Substitutions in a minibinder against desulfoferrodoxin

The target is bacterial desulfoferrodoxin.

Target sequence: MMRRNQLYACEHCGNIVEIIQAGGPTVRCCGQAMTLLEENTRDASREKHVPVVAEADGGIRVSVGETAHPMTEEHWIPWIEVTQGATILRKHLLPGEKPEAFFAGITGPVVARAYCNLHGHWTRG

Starting binder sequence: MMIIKLITVDSKGRELELQAAIEFRGDTARLLSLEISKSPGVTEEFVRRMEAEFRRMIEETMEAYLQ

Here is the predicted structure of the unmutated complex.
């Protein structure tokens, strides 16, 4: 069953779909059901992938991860996302930037997520 | 109602997002809306191609539901 904030990928063409609201069948692409990118399950360094959340400066700072993730053109974090209640905020990143994002005006518990182009979907919260 | 977002980049890393709301109800499926958000510099040709792909994904998904 699909759930909000999950990422699905097409194994043929590589398209990535995020579930914003569940309420239908699994999304299909290229003649087959898309594949769930299970959070925190890839065989890769957790200390470089699991987001770290810190409150600072009237908002929250999310870093990926406790040890900085590579940000090369071949291997980087395309975005960092936070969810608080119904609010979803996403910061898109480019190779060469720091693997972090600041979300002003957010306080209290959030779920932080990051997508790694090689190692999938990673979540804290 | 299902809401899904296709998240992609062009060949230069410029961002494009397409979001669709799809209603699945009993024996019916219906696309309610499709919205496009793009970074400056993303070409109309790239948007058109990705919209066509996203619409195919939506159609496949609706067809599977109606089977």
């Amino acid at each position: 069953m699909m759930r909000r904030n999950q990422l699905y990928a097409c194994e043929h063409c590589g398209n990535i779909v995020e579930i914003i609201q569940a309420g239908g069948p699994t999304v299909r692409c290229c003649g087959q059901a898309m594949t769930l990118l299970e959070e925190n399950t890839r065989d890769a360094s957790r200390e470089k992938h699991v987001p770290v959340v810190a409150e600072a400066d009237g908002g929250i700072r999310v870093s990926v991860g406790e040890t900085a993730h590579p940000m090369t053109e071949e291997h980087w974090i395309p975005w960092i996302e936070v969810t608080q209640g119904a609010t979803i905020l996403r910061k898109h990143l480019l190779p060469g930037e720091k693997p972090e994002a600041f979300f002003a005006g957010i306080t209290g518990p959030v779920v932080a997520r990051a997508y790694c182009n090689l190692h999938g979907h990673w979540t804290r919260g | 109602m299902m809401i899904i977002k296709l998240i992609t980049v062009d060949s230069k890393g410029r961002e494009l997002e397409l979001q669709a709301a799809i209603e699945f109800r009993g024996d019916t499926a219906r696309l309610l809306s499709l919205e496009i958000s793009k970074s400056p510099g993303v070409t109309e040709e790239f948007v058109r191609r990705m919209e066509a792909e996203f619409r195919r994904m939506i159609e496949e998904t609706m067809e599977a539901y109606l089977q």

All structures and binding outcomes described here are computed predictions, and none has been measured in an experiment.

Round 1 makes the substitution I4Q in the binder's first strand, where isoleucine rests against target V17 and V27. The variant ranks far worse than the starting design, which remains the incumbent. No reliable bound arrangement emerges, probably because a polar amide suits this hydrophobic patch poorly.

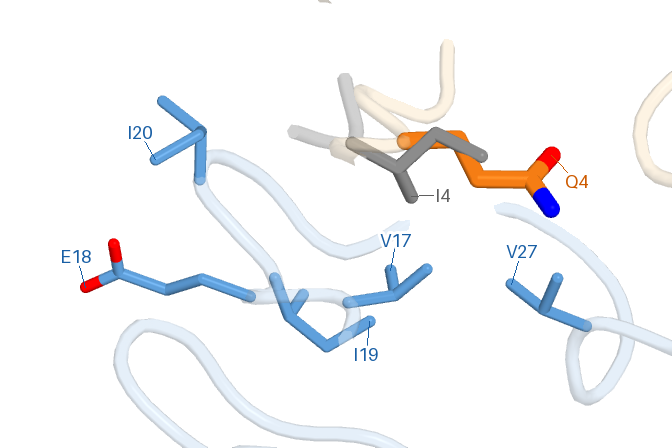
I4Q is overlaid on the earlier design's pose near target V17 and V27, with the old side chain gray, the new one orange and target residues blue. Only one of the repeated predictions is pictured each time, with dashes for its possible hydrogen bonds; a bond that most other predictions lack is treated as absent in the text.

Round 2 tests V9H farther along that strand, where valine has no consistent contact with the target. The variant is predicted to bind more tightly and becomes the incumbent. Histidine reaches target W76, P78 and W79. Contact with these rings may help, although the gain could also come from removing valine.

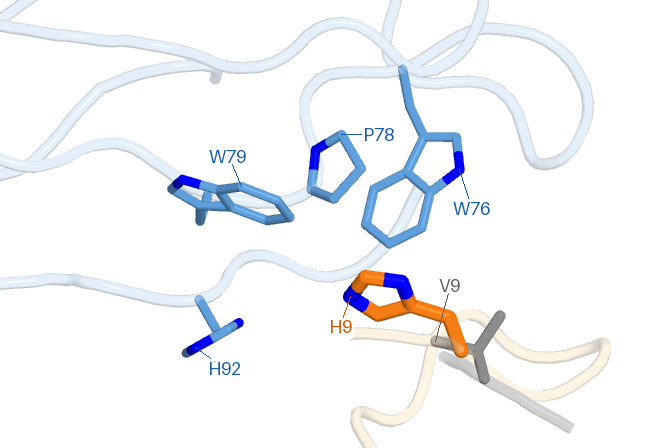
V9H is shown with target W76, P78, W79 and H92.

Round 3 introduces L6V at a first-strand leucine that lies against target N15. The substitution is predicted to be harmful and is dropped. Valine only grazes target I16 and V17, so despite added contacts elsewhere, it seems too short to replace leucine.

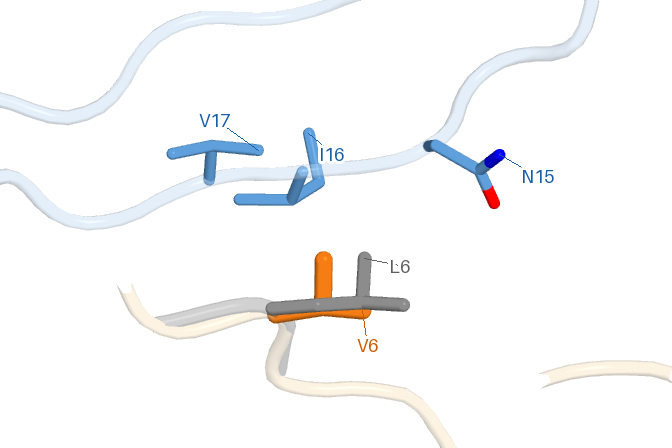
L6V is shown with target N15, I16 and V17.

Round 4 makes F24Y in the second strand, where phenylalanine meets target G24 and P25. The ranking hardly moves, and phenylalanine stays. Tyrosine keeps both contacts and adds target G23, suggesting that the shared ring does the useful work against this loop.

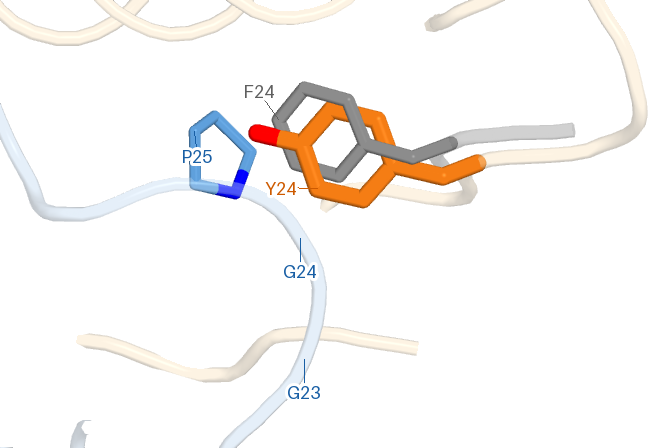
F24Y is shown beside target G23, G24 and P25.

Round 5 tests H9S, replacing the histidine that touches target W76, P78 and W79. The substitution is predicted to be harmless but offers no gain, so histidine remains. Serine makes no lasting target contact, which suggests that round 2 owed more to losing valine than to packing against the rings.

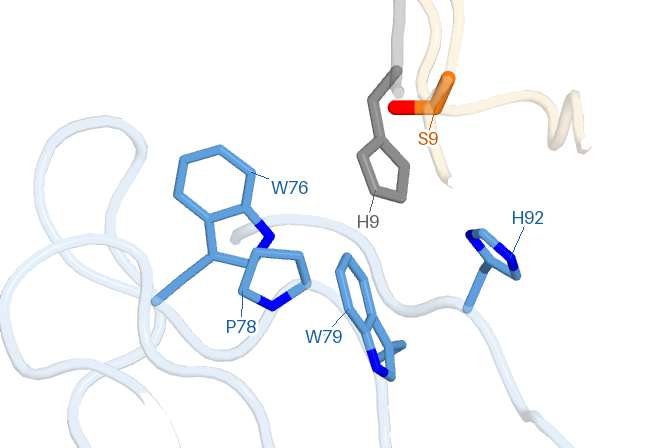
H9S is shown with target W76, P78, W79 and H92.

Round 6 makes L18I at a second-strand position with no persistent target contact. The variant ranks better and becomes the incumbent. Isoleucine also stays clear of the target, but binder I7 gains contacts with target E18 and R90, and binder H9 trades target W76 for a hydrogen bond to the backbone of target G14. Binder T61 loses target P25. The benefit may be indirect, perhaps reflecting isoleucine's preference for strands.

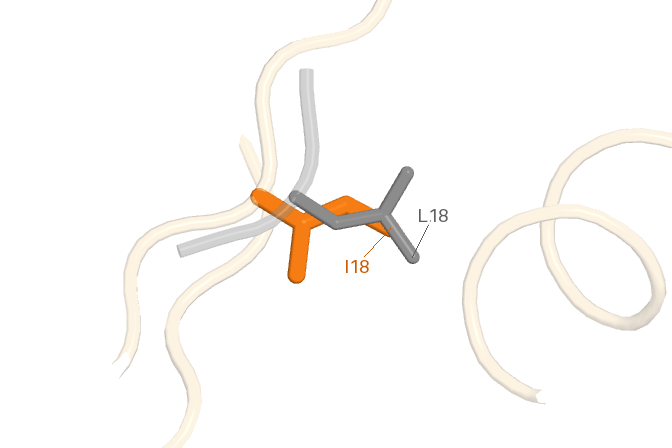
L18I is shown with no target residue near enough to draw.

Round 7 applies H9V to the histidine that now bonds to target G14 and touches target I16, P78 and Y115. The variant is predicted to bind more weakly and is set aside. Valine contacts only target W76. Since serine was tolerated earlier without steady contacts, valine itself may be a poor fit here.

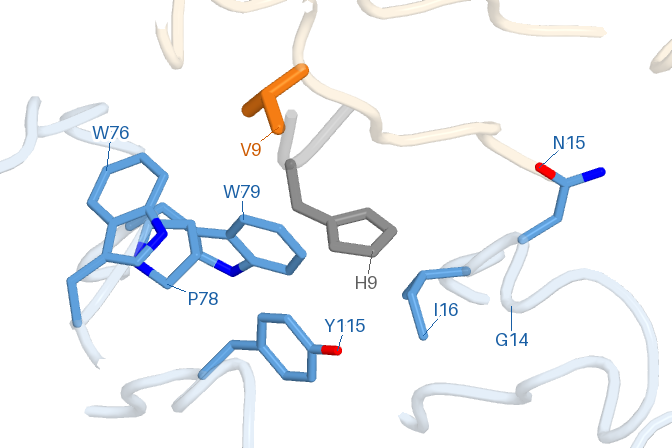
H9V is shown among target G14, I16, W76, P78 and Y115.

Round 8 tests M57F in the binder's helix, where methionine sits against target C29 and M34. It ranks worse, and methionine is retained. Phenylalanine keeps those contacts and adds target V17, V27 and R28, while contacts shift at binder I7 and H9. The rigid ring touches more of the target but may fit less comfortably than a flexible chain.

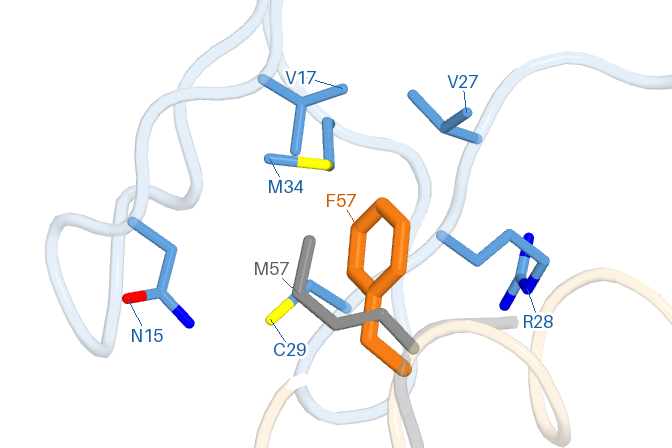
M57F is shown with target V17, V27, R28, C29 and M34.

Round 9 makes K5Y in the first strand. This lysine pairs through its backbone with target E18, touches target I20 and lies near the like charge of target R90. Predicted binding is essentially unchanged, and the incumbent stands. Tyrosine preserves the pairing and packing while removing the charge, so the repulsion appears to cost little.

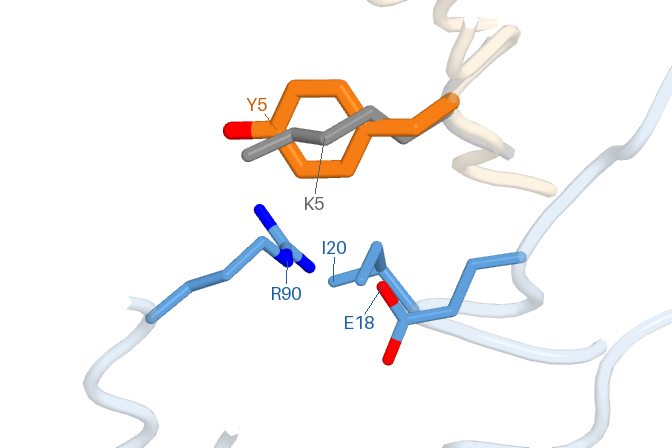
K5Y is shown near target E18, I20 and R90.

Round 10 introduces E60W in the helix, where glutamate contacts target C29 and hydrogen-bonds to the backbone of target G31. The variant is predicted to bind far worse and is discarded. Tryptophan spreads across target R28 through G31, while binder I4 loses target V17 and V27. The bulky ring plausibly pushes the binder off that hydrophobic patch.

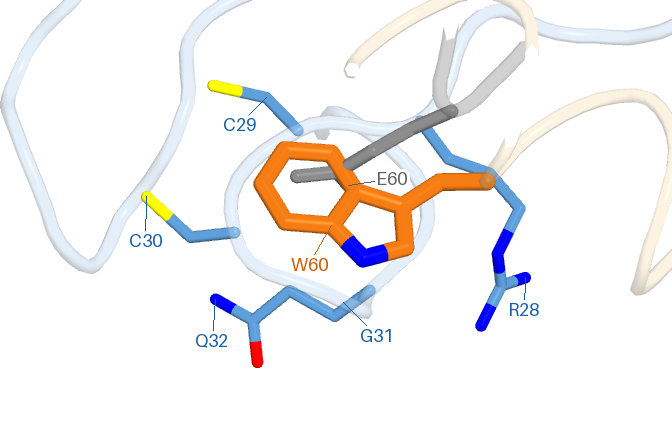
E60W is shown along target residues R28 through Q32.

Round 11 tests T61I at the neighboring helix position, which touches target V27 and hydrogen-bonds to the backbone of target R28. It ranks about level with the incumbent and is not kept. Isoleucine gives up the bond and contacts target P25 as well as V27, so added packing may offset the loss.

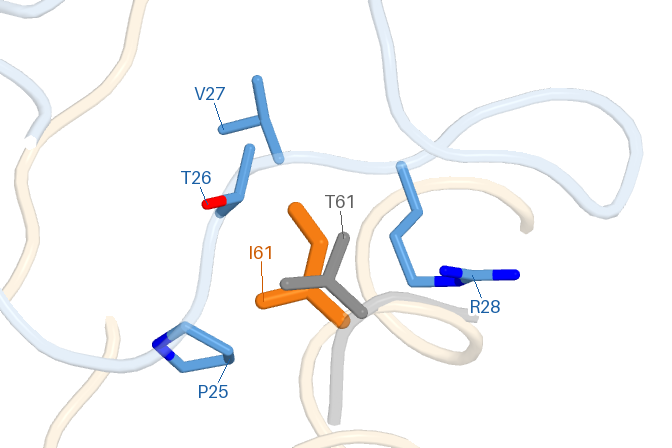
T61I is shown with target P25, T26, V27 and R28.

Round 12 makes L6E at the first-strand leucine next to target N15. Binding is predicted to be far weaker, and leucine stays. The variant cannot be placed on the target with confidence. A likely cause is the cost of burying a charge where a nonpolar side chain sat.

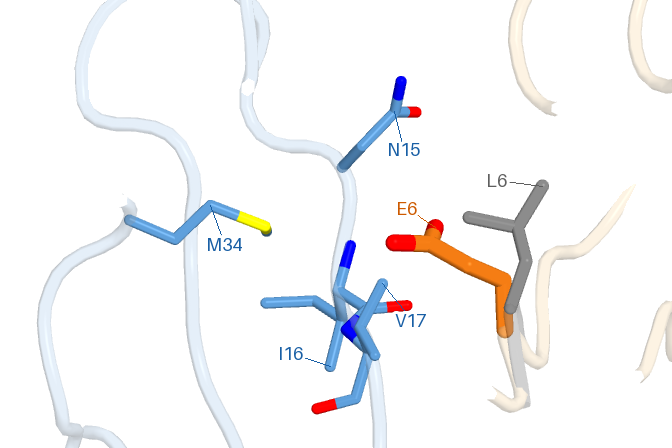
L6E is overlaid on the earlier design's pose near target N15, I16, V17 and M34.

Round 13 tests M1L at the binder's N-terminus, which forms a backbone hydrogen bond with target Q21. The substitution is predicted to be neutral and is not adopted. Leucine makes the same bond, which presumably depends little on the side chain.

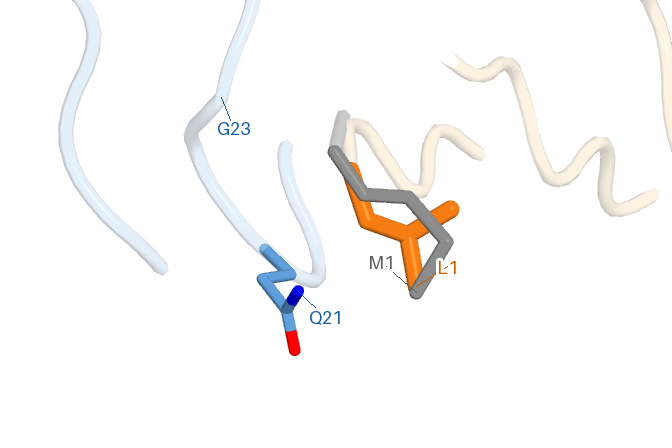
M1L is shown beside target Q21 and G23.

Round 14 repeats L6V, now in the design carrying L18I, where leucine still meets target N15. The variant ranks far worse and is dropped. Valine again only brushes target I16 and V17, and binder I7 loses target E18 and R90. Both backgrounds point to a need for leucine's reach.

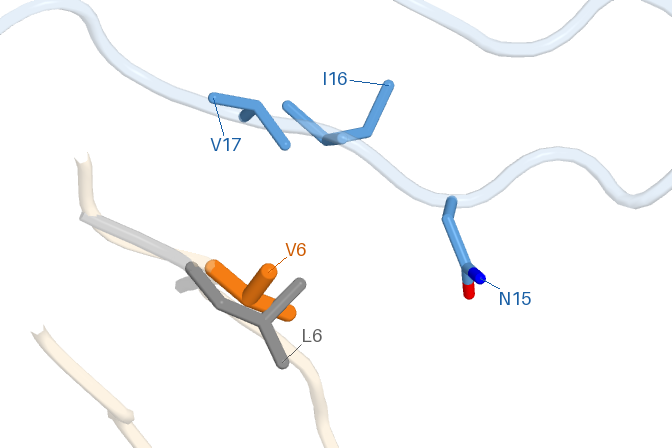
L6V is shown next to target N15, I16 and V17.

Round 15 makes E15A in the second strand, where glutamate lies against target H92. The substitution is predicted to be helpful and joins the incumbent. Alanine keeps that contact, binder M57 gains target N15, and binder H9 exchanges target G14 and I16 for W79. A methyl group may meet the target histidine without the cost of stripping water from a carboxylate.

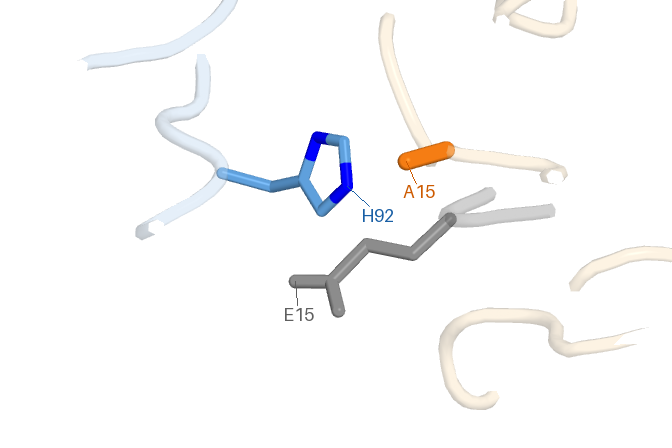
E15A is shown with target H92.

Round 16 tests E60L at the helix glutamate that touches target C29 and bonds to target G31. Predicted binding is about the same, so glutamate remains. Leucine keeps only the contact with target C29. The hydrogen bond therefore looks dispensable, supporting bulk as the problem with tryptophan.

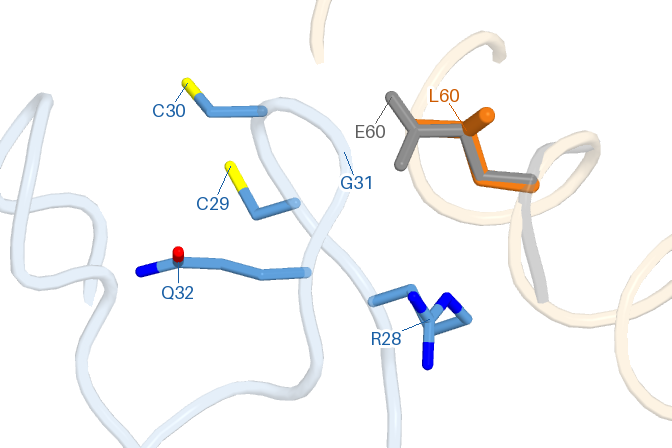
E60L is shown along target residues R28 through Q32.

Round 17 introduces E17V in the second strand, where glutamate forms a salt bridge with target R90 and a hydrogen bond with target H92. The variant is predicted to bind worse and is not retained. Valine makes only glancing contact with target H92, and the loss of both polar interactions is the likely cause.

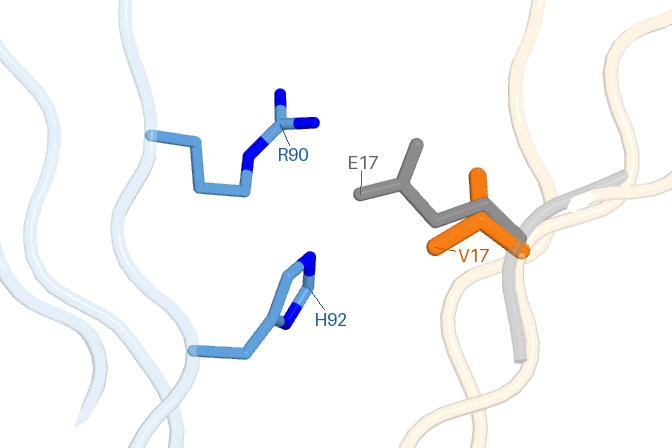
E17V is shown with target R90 and H92.

Round 18 makes Q19E at a second-strand glutamine that only skims target I20. The ranking is much the same, and the incumbent stays. Glutamate is equally peripheral, which probably explains why the added charge matters little.

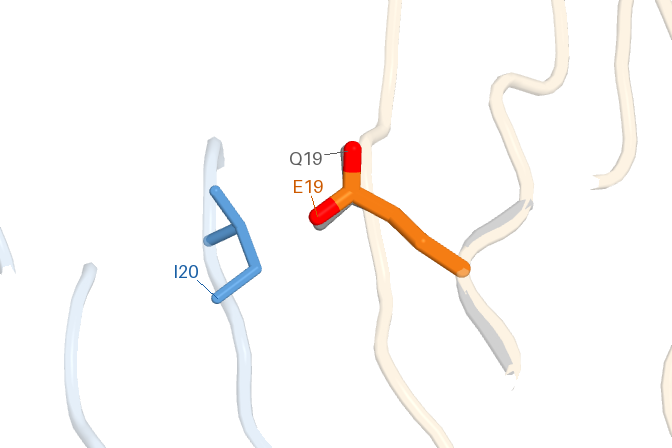
Q19E is shown near target I20.

The best design carries V9H, L18I and E15A. It ranks far better than the start, and its interface is predicted with confidence.

Final binder sequence: MMIIKLITHDSKGRALEIQAAIEFRGDTARLLSLEISKSPGVTEEFVRRMEAEFRRMIEETMEAYLQ

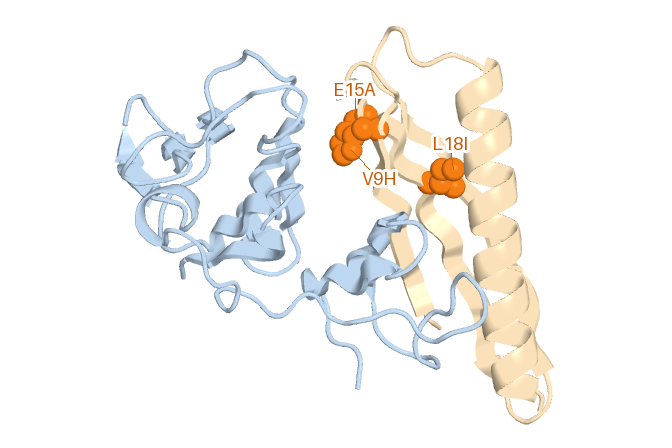
The final complex is shown with the target pale blue, the binder pale orange and the side chains that differ from the start as orange spheres.

Against this target, the predictions favor a binder strand whose I3, K5 and I7 pair through their backbones with the target strand running from I16 to Q21. Its most sensitive tested side chains are hydrophobic: binder I4 against target V17 and V27, and binder L6 beside target N15. In the second strand, they favor glutamate at 17 for target R90 and H92, a small uncharged alanine at 15, isoleucine at 18 and an aromatic ring at 24 near target P25. In the helix, flexible methionine at 57 suits target C29 and M34. At binder position 9, histidine ranks above valine, and serine does about as well as histidine.

The predictions argue against a polar residue at binder position 4, a shorter or charged one at 6, removal of the carboxylate at 17, and bulky aromatic rings at 57 or 60, even when those rings add contacts. Binder positions 1, 5, 19 and 61 tolerate the substitutions tried, as does 60 with leucine.